# A minibinder at the edge of an SRCR domain

Let us begin with a leucine. It sat on an exposed strand of our target, an SRCR domain-containing protein from Percomorphaceae, and the starting design, a 79-residue minibinder, laid its own first strand alongside it.

The target sequence, possibly one domain of the protein: FSCRSSFLVWYLLRAVRLADGDNKCSGRVEVLRHDQWGTVCDHAWDLREADVVCLELGCGLAESALHGAAFGPGKGEIWLRHVQCSGHESSLTRCAVVLQTNSYCTHEDDAGVKCSGETPPLW

The starting design: GQKIIIQDKGFTFDFEIEEEEYDMYDEMQKLFAGNEKVFRSFIDALKKKMKELGDGYKKNKKEFMKKFWKEFKKELANN

Predicted starting complex, target first:
Amino acid sequence: FSCRSSFLVWYLLRAVRLADGDNKCSGRVEVLRHDQWGTVCDHAWDLREADVVCLELGCGLAESALHGAAFGPGKGEIWLRHVQCSGHESSLTRCAVVLQTNSYCTHEDDAGVKCSGETPPLW
Amino acid sequence: GQKIIIQDKGFTFDFEIEEEEYDMYDEMQKLFAGNEKVFRSFIDALKKKMKELGDGYKKNKKEFMKKFWKEFKKELANN
């Protein structure tokens, strides 16, 4: 009796999602922690972070890194407040986060993306 | 793992965490947000501990931070 490796990989890839967008490759960025979906603050949010999200989800590169809850505010926790990606990380959850005192965020500051399209990896 | 960067002017300390350390990161983020005095105390204590250990903390920075964070919280509760 063995666990399916495809299921385990699929589960790990579900740590980031897009919500309330126009299609599956646009929306508010949400991150799963403690079995609860939360949001990402738009401070220092630019195309490098958006590219990581878009590529992680098989959605090509980012067209836009959106701010100010462009896809509406989320709910729950704001899990990431100052994300810094190089643009080449395999997942948003592998990017650096900076601990500092002056990052005030509410869900009016929820980060979003618009990706260029769907590019499923078949390898 | 997720890379955590602690920055204060010219000081930088980074380490990586896995899912089992997410609670620690969440605690730090909540404690430091809007609380410059606590963050300063944390940085000062961290620098002191790094000086005491020399390069020894570099072999496993995550385990160093886990132990340090536990001690720091204990000291904070005592004040």

All structures and binding effects here were model predictions, and experiments might show otherwise.

That leucine was the target's Leu99, and Val97 beside it also paired with the binder's backbone. The binder's first helix faced the target's Arg33, His34, Glu77, Trp79 and Arg81, while its second reached Thr101. At each step, a script made substitutions in the baseline, the best design so far.

## The paired strand and the helices around it

In step 1, I6Y with Y22D appeared severely detrimental to predicted binding. On the binder's strand, Ile6 had rested against the target's Leu99, while Tyr22 in its first helix had lain against the target's Arg33. The model could no longer place the binder reliably, so there were no new contacts to interpret, and either substitution could have been responsible.

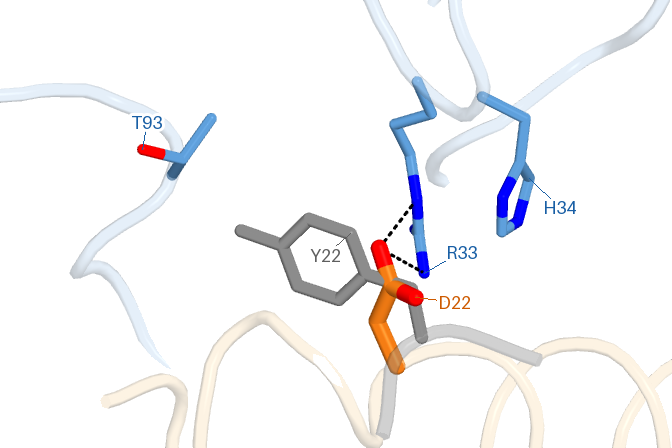
Y22D near the target's Arg33, His34 and Thr93, with the old side chain gray, the new one orange and target residues blue. The close-ups each come from a single predicted structure, whose polar contacts are dashed; some don't hold up in repeat predictions, and the text doesn't count them.

With A33Y and E36F, in step 2, the binder's modelled hold loosened. Its Ala33 had only grazed the target's Thr101, whereas the tyrosine reached Arg81 and Tyr104 and hydrogen-bonded to the Cys105 backbone. But phenylalanine could not replace the hydrogen bond from the binder's Glu36 to Thr101, and the binder's Asp26 came away from the target's Trp79. The added contacts apparently did not cover the losses.

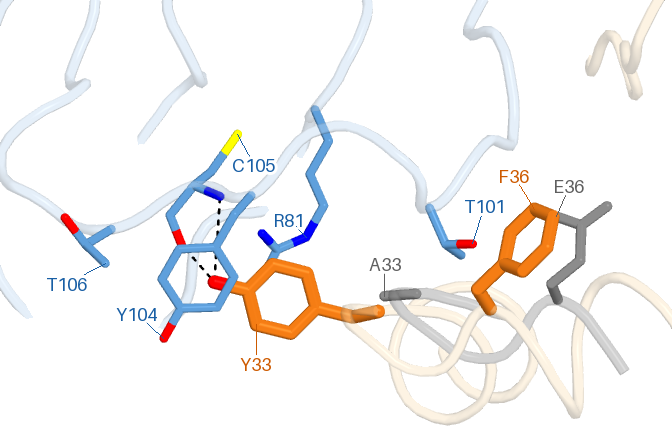
A33Y and E36F, with the target's Arg81, Thr101, Tyr104 and Cys105.

Swapped into the baseline at step 3, Q7A and Y22L did little to alter computed binding. The binder's Gln7 had leaned on the target's Val98; alanine instead made a backbone hydrogen bond with Leu99. Leucine took over the tyrosine's contact with the target's Arg33, suggesting that no aromatic ring was needed there.

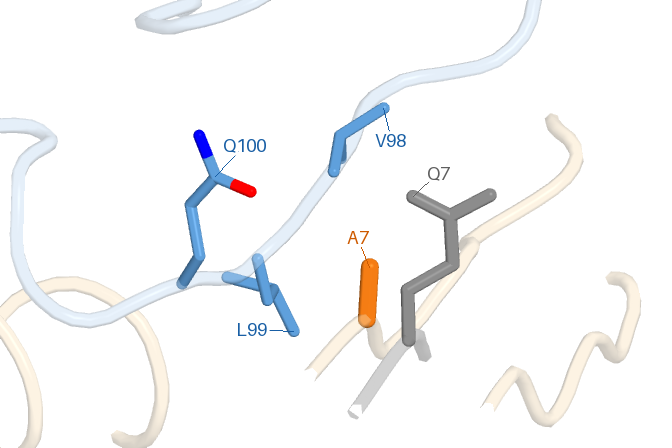
Q7A beside the target's Val98, Leu99 and Gln100.

Step 4 brought Q29E and N35L, which roughly matched the baseline in the predictions. The binder's Gln29 had rested on the target's Arg81. Glutamate added a salt bridge to it, a hydrogen bond to its backbone and contact with Leu99. Meanwhile, the binder's loop position 35 lost its faint touch on the target's Thr101, and Glu36 lost its hydrogen bond there. Gains and losses may have cancelled.

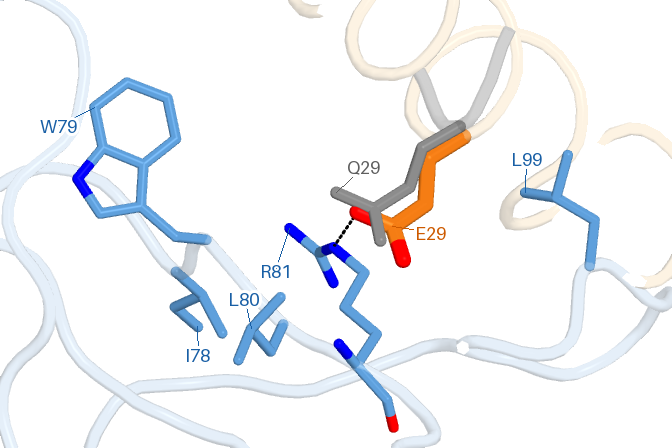
Q29E among the target's Trp79, Arg81 and Leu99.

Per the model, binding after K3E, step 5, moved neither up nor down. Like the lysine, the binder's new glutamate lay against the target's Ala96 and paired with the Val97 backbone. Strand pairing uses main-chain atoms, which probably explains why a charge reversal was tolerated.

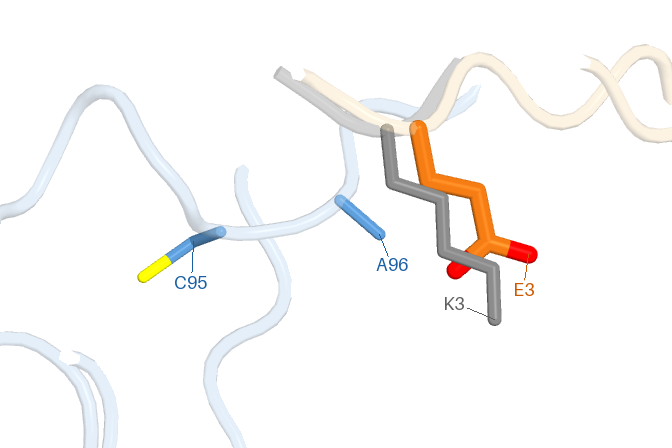
K3E next to the target's Cys95 and Ala96.

In step 6, K30E and F32V left the expected hold much as it was. The binder's first helix gave up the salt bridge from Lys30 to the target's Glu77 and a slight contact from Phe32 to Thr101. Its Asp26 also lost a hydrogen bond to the target's His34, and Phe42 replaced Ile4 against Leu99. The Glu77 salt bridge thus seemed dispensable.

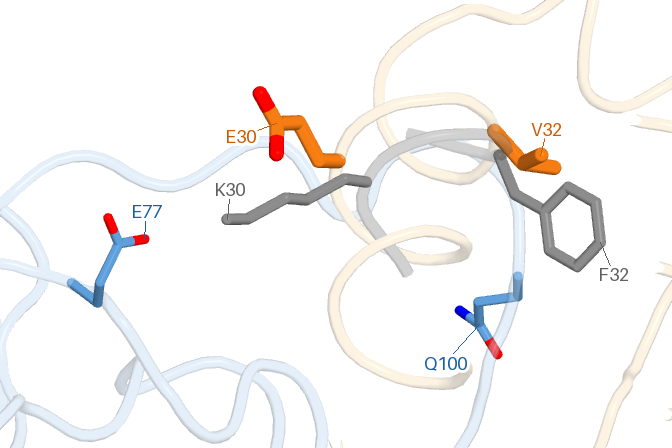
K30E and F32V, with the target's Glu77 and Gln100.

I4V, in step 7, appeared beneficial to predicted binding and became part of the baseline. On the binder's strand, Ile4 had touched the target's Leu99; valine touched both Leu99 and Val97. Both side chains are β-branched and suit a strand, but the shorter one perhaps let these hydrophobic surfaces fit together more closely.

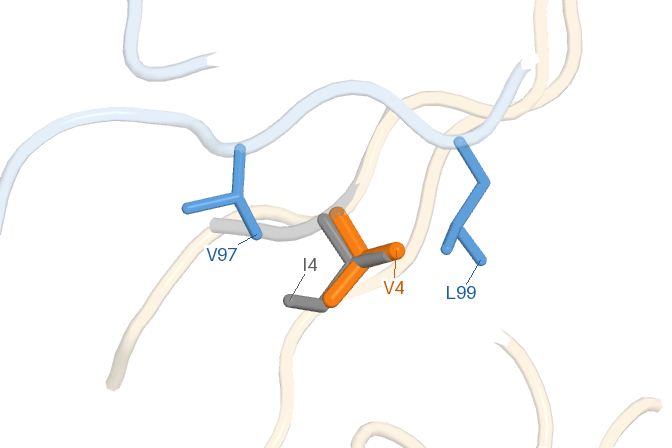
I4V against the target's Val97 and Leu99.

## The target's two arginines and the strand between the chains

With Y22R and A33E, at step 8, the computed hold was essentially unchanged. The binder's new Arg22 still lay against the target's Arg33, now bringing like charges together, and the binder's Gln2 lost its hydrogen bond to that residue. Where the binder's Ala33 had brushed the target's Arg81 and Ser103, glutamate formed a salt bridge with Arg81 and touched Tyr104. Attraction at one arginine may have offset repulsion at the other.

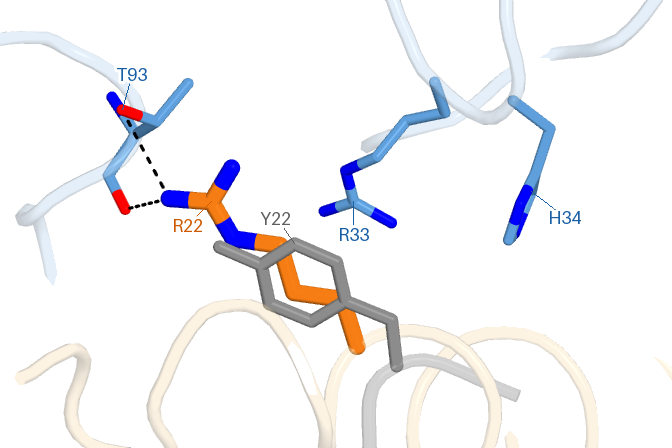
Y22R near the target's Arg33, His34 and Thr93.

Introduced at step 9, I5W and D26G impaired modelled binding. On the binder's strand, tryptophan kept the isoleucine's contacts with the target's Ala96 and Val98 and its backbone pairing, although Gln7 lost its bond to Leu99. Glycine gave up everything the binder's Asp26 had supplied: a salt bridge to Arg33, a hydrogen bond to His34 and contact with Trp79. Glycine also destabilizes helices, making it a plausible but unproven culprit.

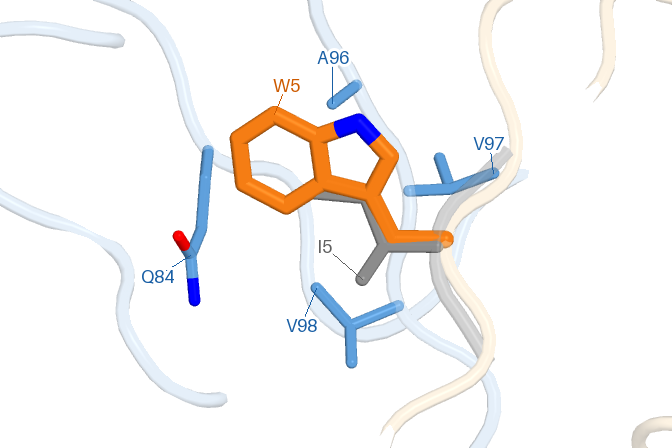
I5W beside the target's Gln84, Ala96, Val97 and Val98.

The pair in step 10, Q7E and F39R, was predicted to underperform the baseline. Glutamate lost the backbone hydrogen bond that the binder's Gln7 had made with the target's Leu99. In the binder's second helix, Phe39 had covered Leu99, Gln100 and Thr101, but arginine reached only Thr101. Both substitutions withdrew from the target's leucine, and either might have mattered.

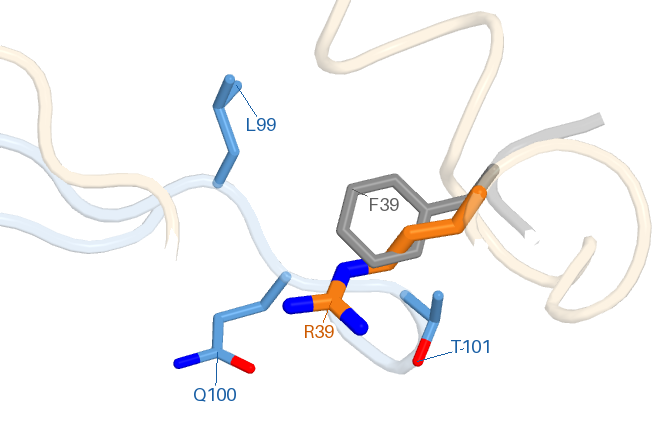
F39R facing the target's Leu99, Gln100 and Thr101.

According to the model, binding moved upward after Q7R and Y22M in step 11, and both were carried forward. The binder's Arg7 kept the backbone bond to the target's Leu99 and added contact with Val98, plausibly through its long aliphatic stem. Methionine replaced tyrosine against the target's Arg33. The gain came although the binder's Gln2 let go of Arg33 and Val97, and its Glu36 lost the bond to Thr101. Neither substitution could be credited alone.

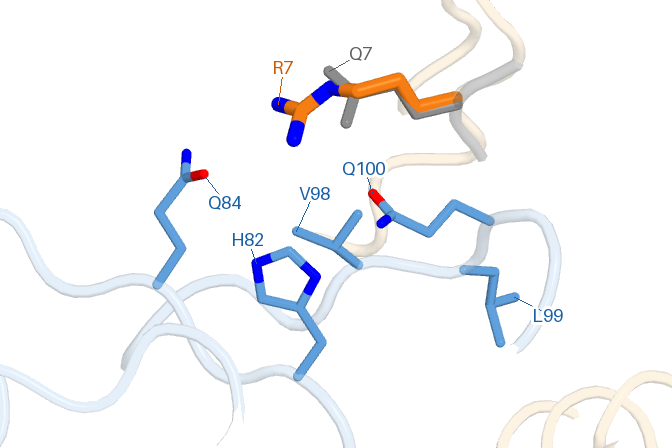
Q7R with the target's His82, Gln84, Val98 and Leu99.

At step 12, D26I and Q29D left the predicted grip about as it was. Isoleucine retained the contact of the binder's Asp26 with the target's Trp79 but lost the Arg33 salt bridge. The binder's Gln29 had hydrogen-bonded to the backbone of the target's Ile78, Trp79 and Arg81; aspartate traded those bonds for an Arg81 salt bridge and contact with Leu99. One charge pair may have substituted for another.

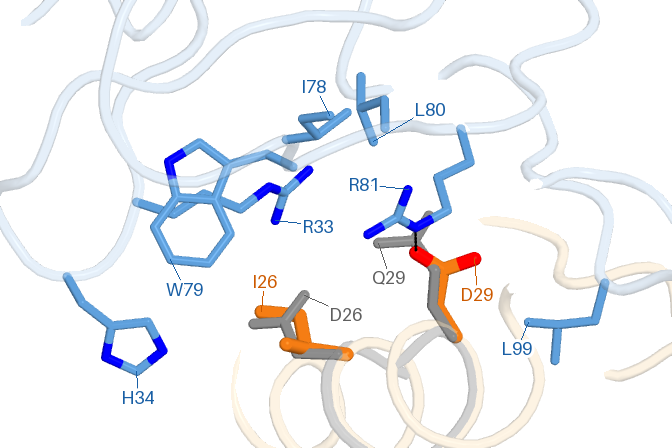
Q29D and D26I, with the target's Arg33, Trp79, Arg81 and Leu99.

R7D, alone in step 13, appeared detrimental to computed binding. The binder's Arg7 had lain on the target's Val98 and paired with Leu99, whereas aspartate scarcely reached Leu99. As with glutamate earlier, an acid here went with loss of the backbone bond, suggesting that this end of the strand paired poorly when negatively charged.

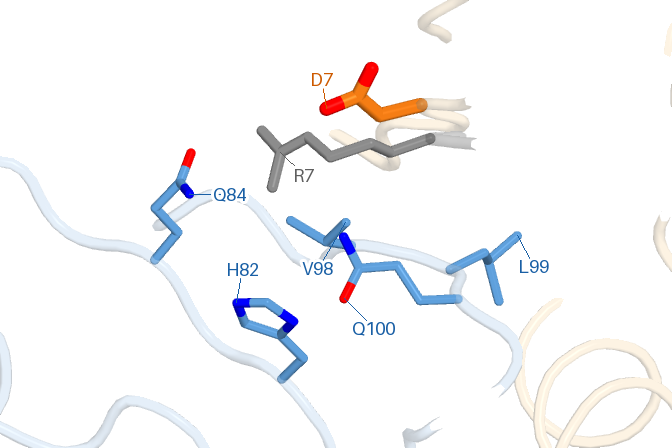
R7D near the target's Gln84, Val98 and Leu99.

## The first helix and its neighbours

With D23H and D26Y, in step 14, the modelled hold slackened. Histidine lost the hydrogen bond from the binder's Asp23 to the target's His34. Tyrosine touched His34 and Trp79, but offered Arg33 a hydrogen bond in place of Asp26's salt bridge. The binder's Met22 also left Arg33, while its Gln2 regained Val97. Removing both acids probably suited this basic patch poorly.

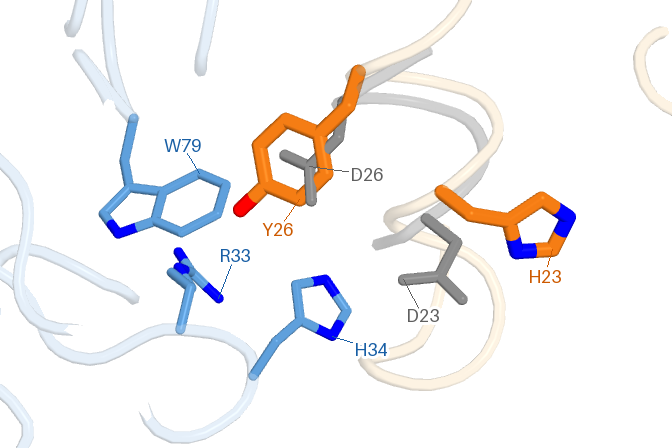
D26Y and D23H facing the target's Arg33, His34 and Trp79.

Placed in the baseline at step 15, Y25L and N35D boosted predicted binding, and both were kept. In the binder's first helix, leucine met the target's Val97 and Leu99 just as tyrosine had, while Gln29 gained contact with Val97 and Val4 lost it. The binder's loop position 35 made no lasting contact before or after. A compact, helix-favoring leucine may have fitted better, but the contacts did not settle which substitution helped.

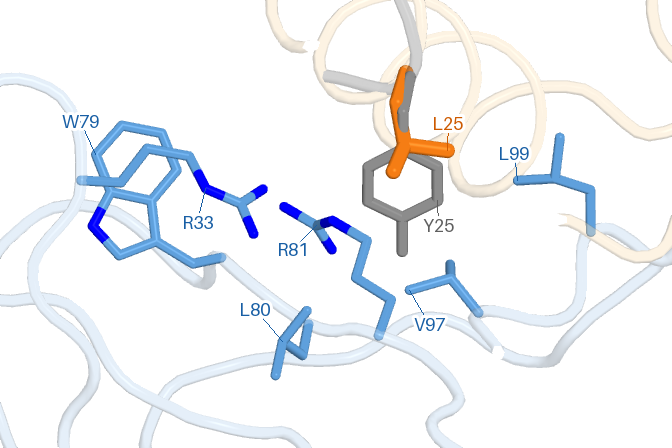
Y25L with the target's Trp79, Arg81, Val97 and Leu99.

Step 16 combined R7I and D26W, which fell short of the baseline in the predictions. Isoleucine preserved the contacts with the target's Val98 and Leu99, but not a hydrogen bond that the binder's Arg7 now made to Gln84. Tryptophan lay against the target's Glu77 and Trp79, giving up Asp26's bonds to Arg33 and His34. Hydrophobic bulk seemed a poor exchange for those polar interactions.

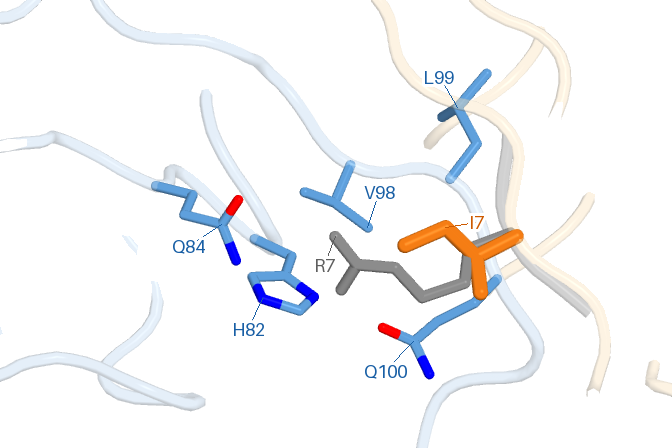
R7I beside the target's Gln84, Val98 and Leu99.

Computed binding after E21D, step 17, moved in neither direction. Neither acid at this position in the binder's first helix had steady contact with the target, and the charge was conserved. The neighbouring Met22 slipped off the target's Arg33 at no evident cost.

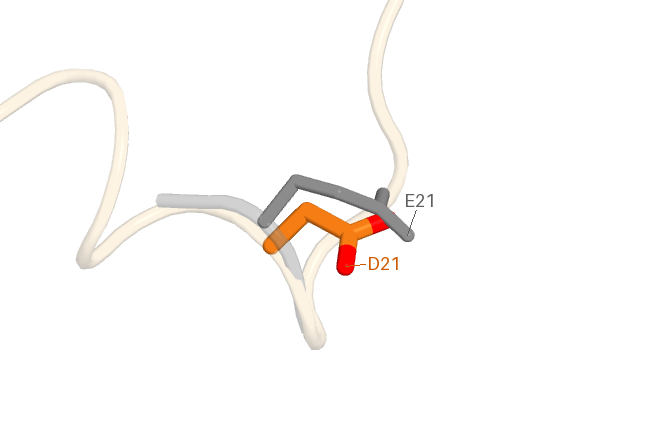
E21D on the binder, with no target residue close enough to be drawn.

R7T, in step 18, left the expected hold about the same. Threonine gave up the contacts of the binder's Arg7 with the target's Gln84 and Val98, yet kept the backbone bond to Leu99. Set beside aspartate, this suggested that strand pairing mattered more here than the arginine's side-chain contacts.

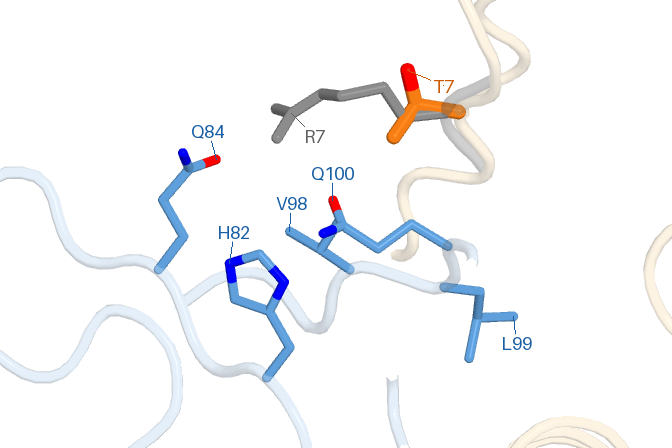
R7T near the target's Gln84, Val98 and Leu99.

In step 19, Q29V with F39W appeared strongly detrimental to predicted binding. The binder's Gln29 had hydrogen-bonded to the backbone of the target's Trp79 and Arg81 and touched Val97 and Leu99; valine merely rested on Arg81. Tryptophan kept Phe39's partners, but the binder's Asp26, Lys30 and Phe32 lost contact with Trp79, Glu77 and Leu99, respectively. Either valine, a poor helix former, or the larger ring might have displaced the first helix.

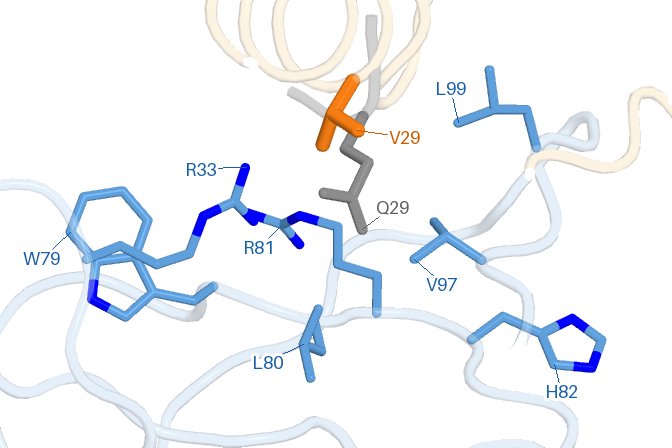
Q29V among the target's Trp79, Arg81, Val97 and Leu99.

## The interface as a whole

The best design was the baseline from step 15, carrying I4V, Q7R, Y22M, Y25L and N35D. It was predicted to bind far better than the start, with a confidently modelled interface.

Its sequence: GQKVIIRDKGFTFDFEIEEEEMDMLDEMQKLFAGDEKVFRSFIDALKKKMKELGDGYKKNKKEFMKKFWKEFKKELANN

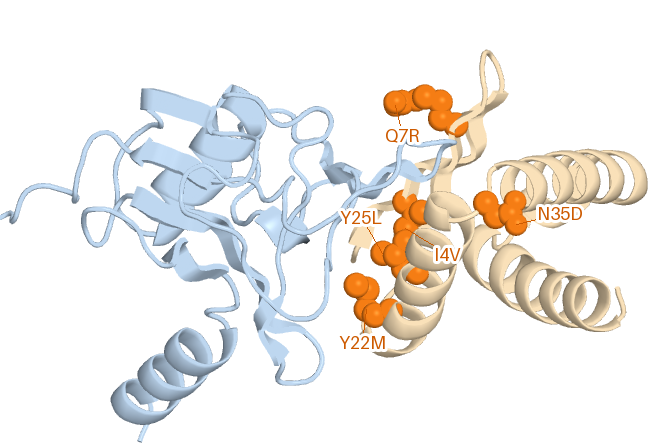
The whole final complex, with the target pale blue, the binder pale orange and side chains that differ from the start as orange spheres.

So what did this target want? The predictions favored a strand whose positions 3, 5 and 7 paired with the backbone of the target's Val97 and Leu99. Position 3 accepted either charge, while position 7 did well with arginine or threonine and poorly in designs carrying an acid there. Around the target's Leu99, the favored binder gathered hydrophobic side chains: Val4, Ile6, Leu25, Met28, Phe32 and Phe39.

Along the first helix, the predictions favored Asp23 and Asp26 facing the target's His34 and Arg33, and a polar residue at 29, either glutamine for the backbone near Trp79 or an acid for Arg81. Position 22 accepted leucine, methionine or arginine, and the binder's Lys30 seemed optional.

The modelled results argued against glycine or aromatic rings at binder position 26, valine at 29, replacing Phe39, and the pairs I6Y with Y22D and A33Y with E36F. All of these came in combined substitutions, so the clearest single warning was against aspartate at position 7, where the paired strand met the target's leucine.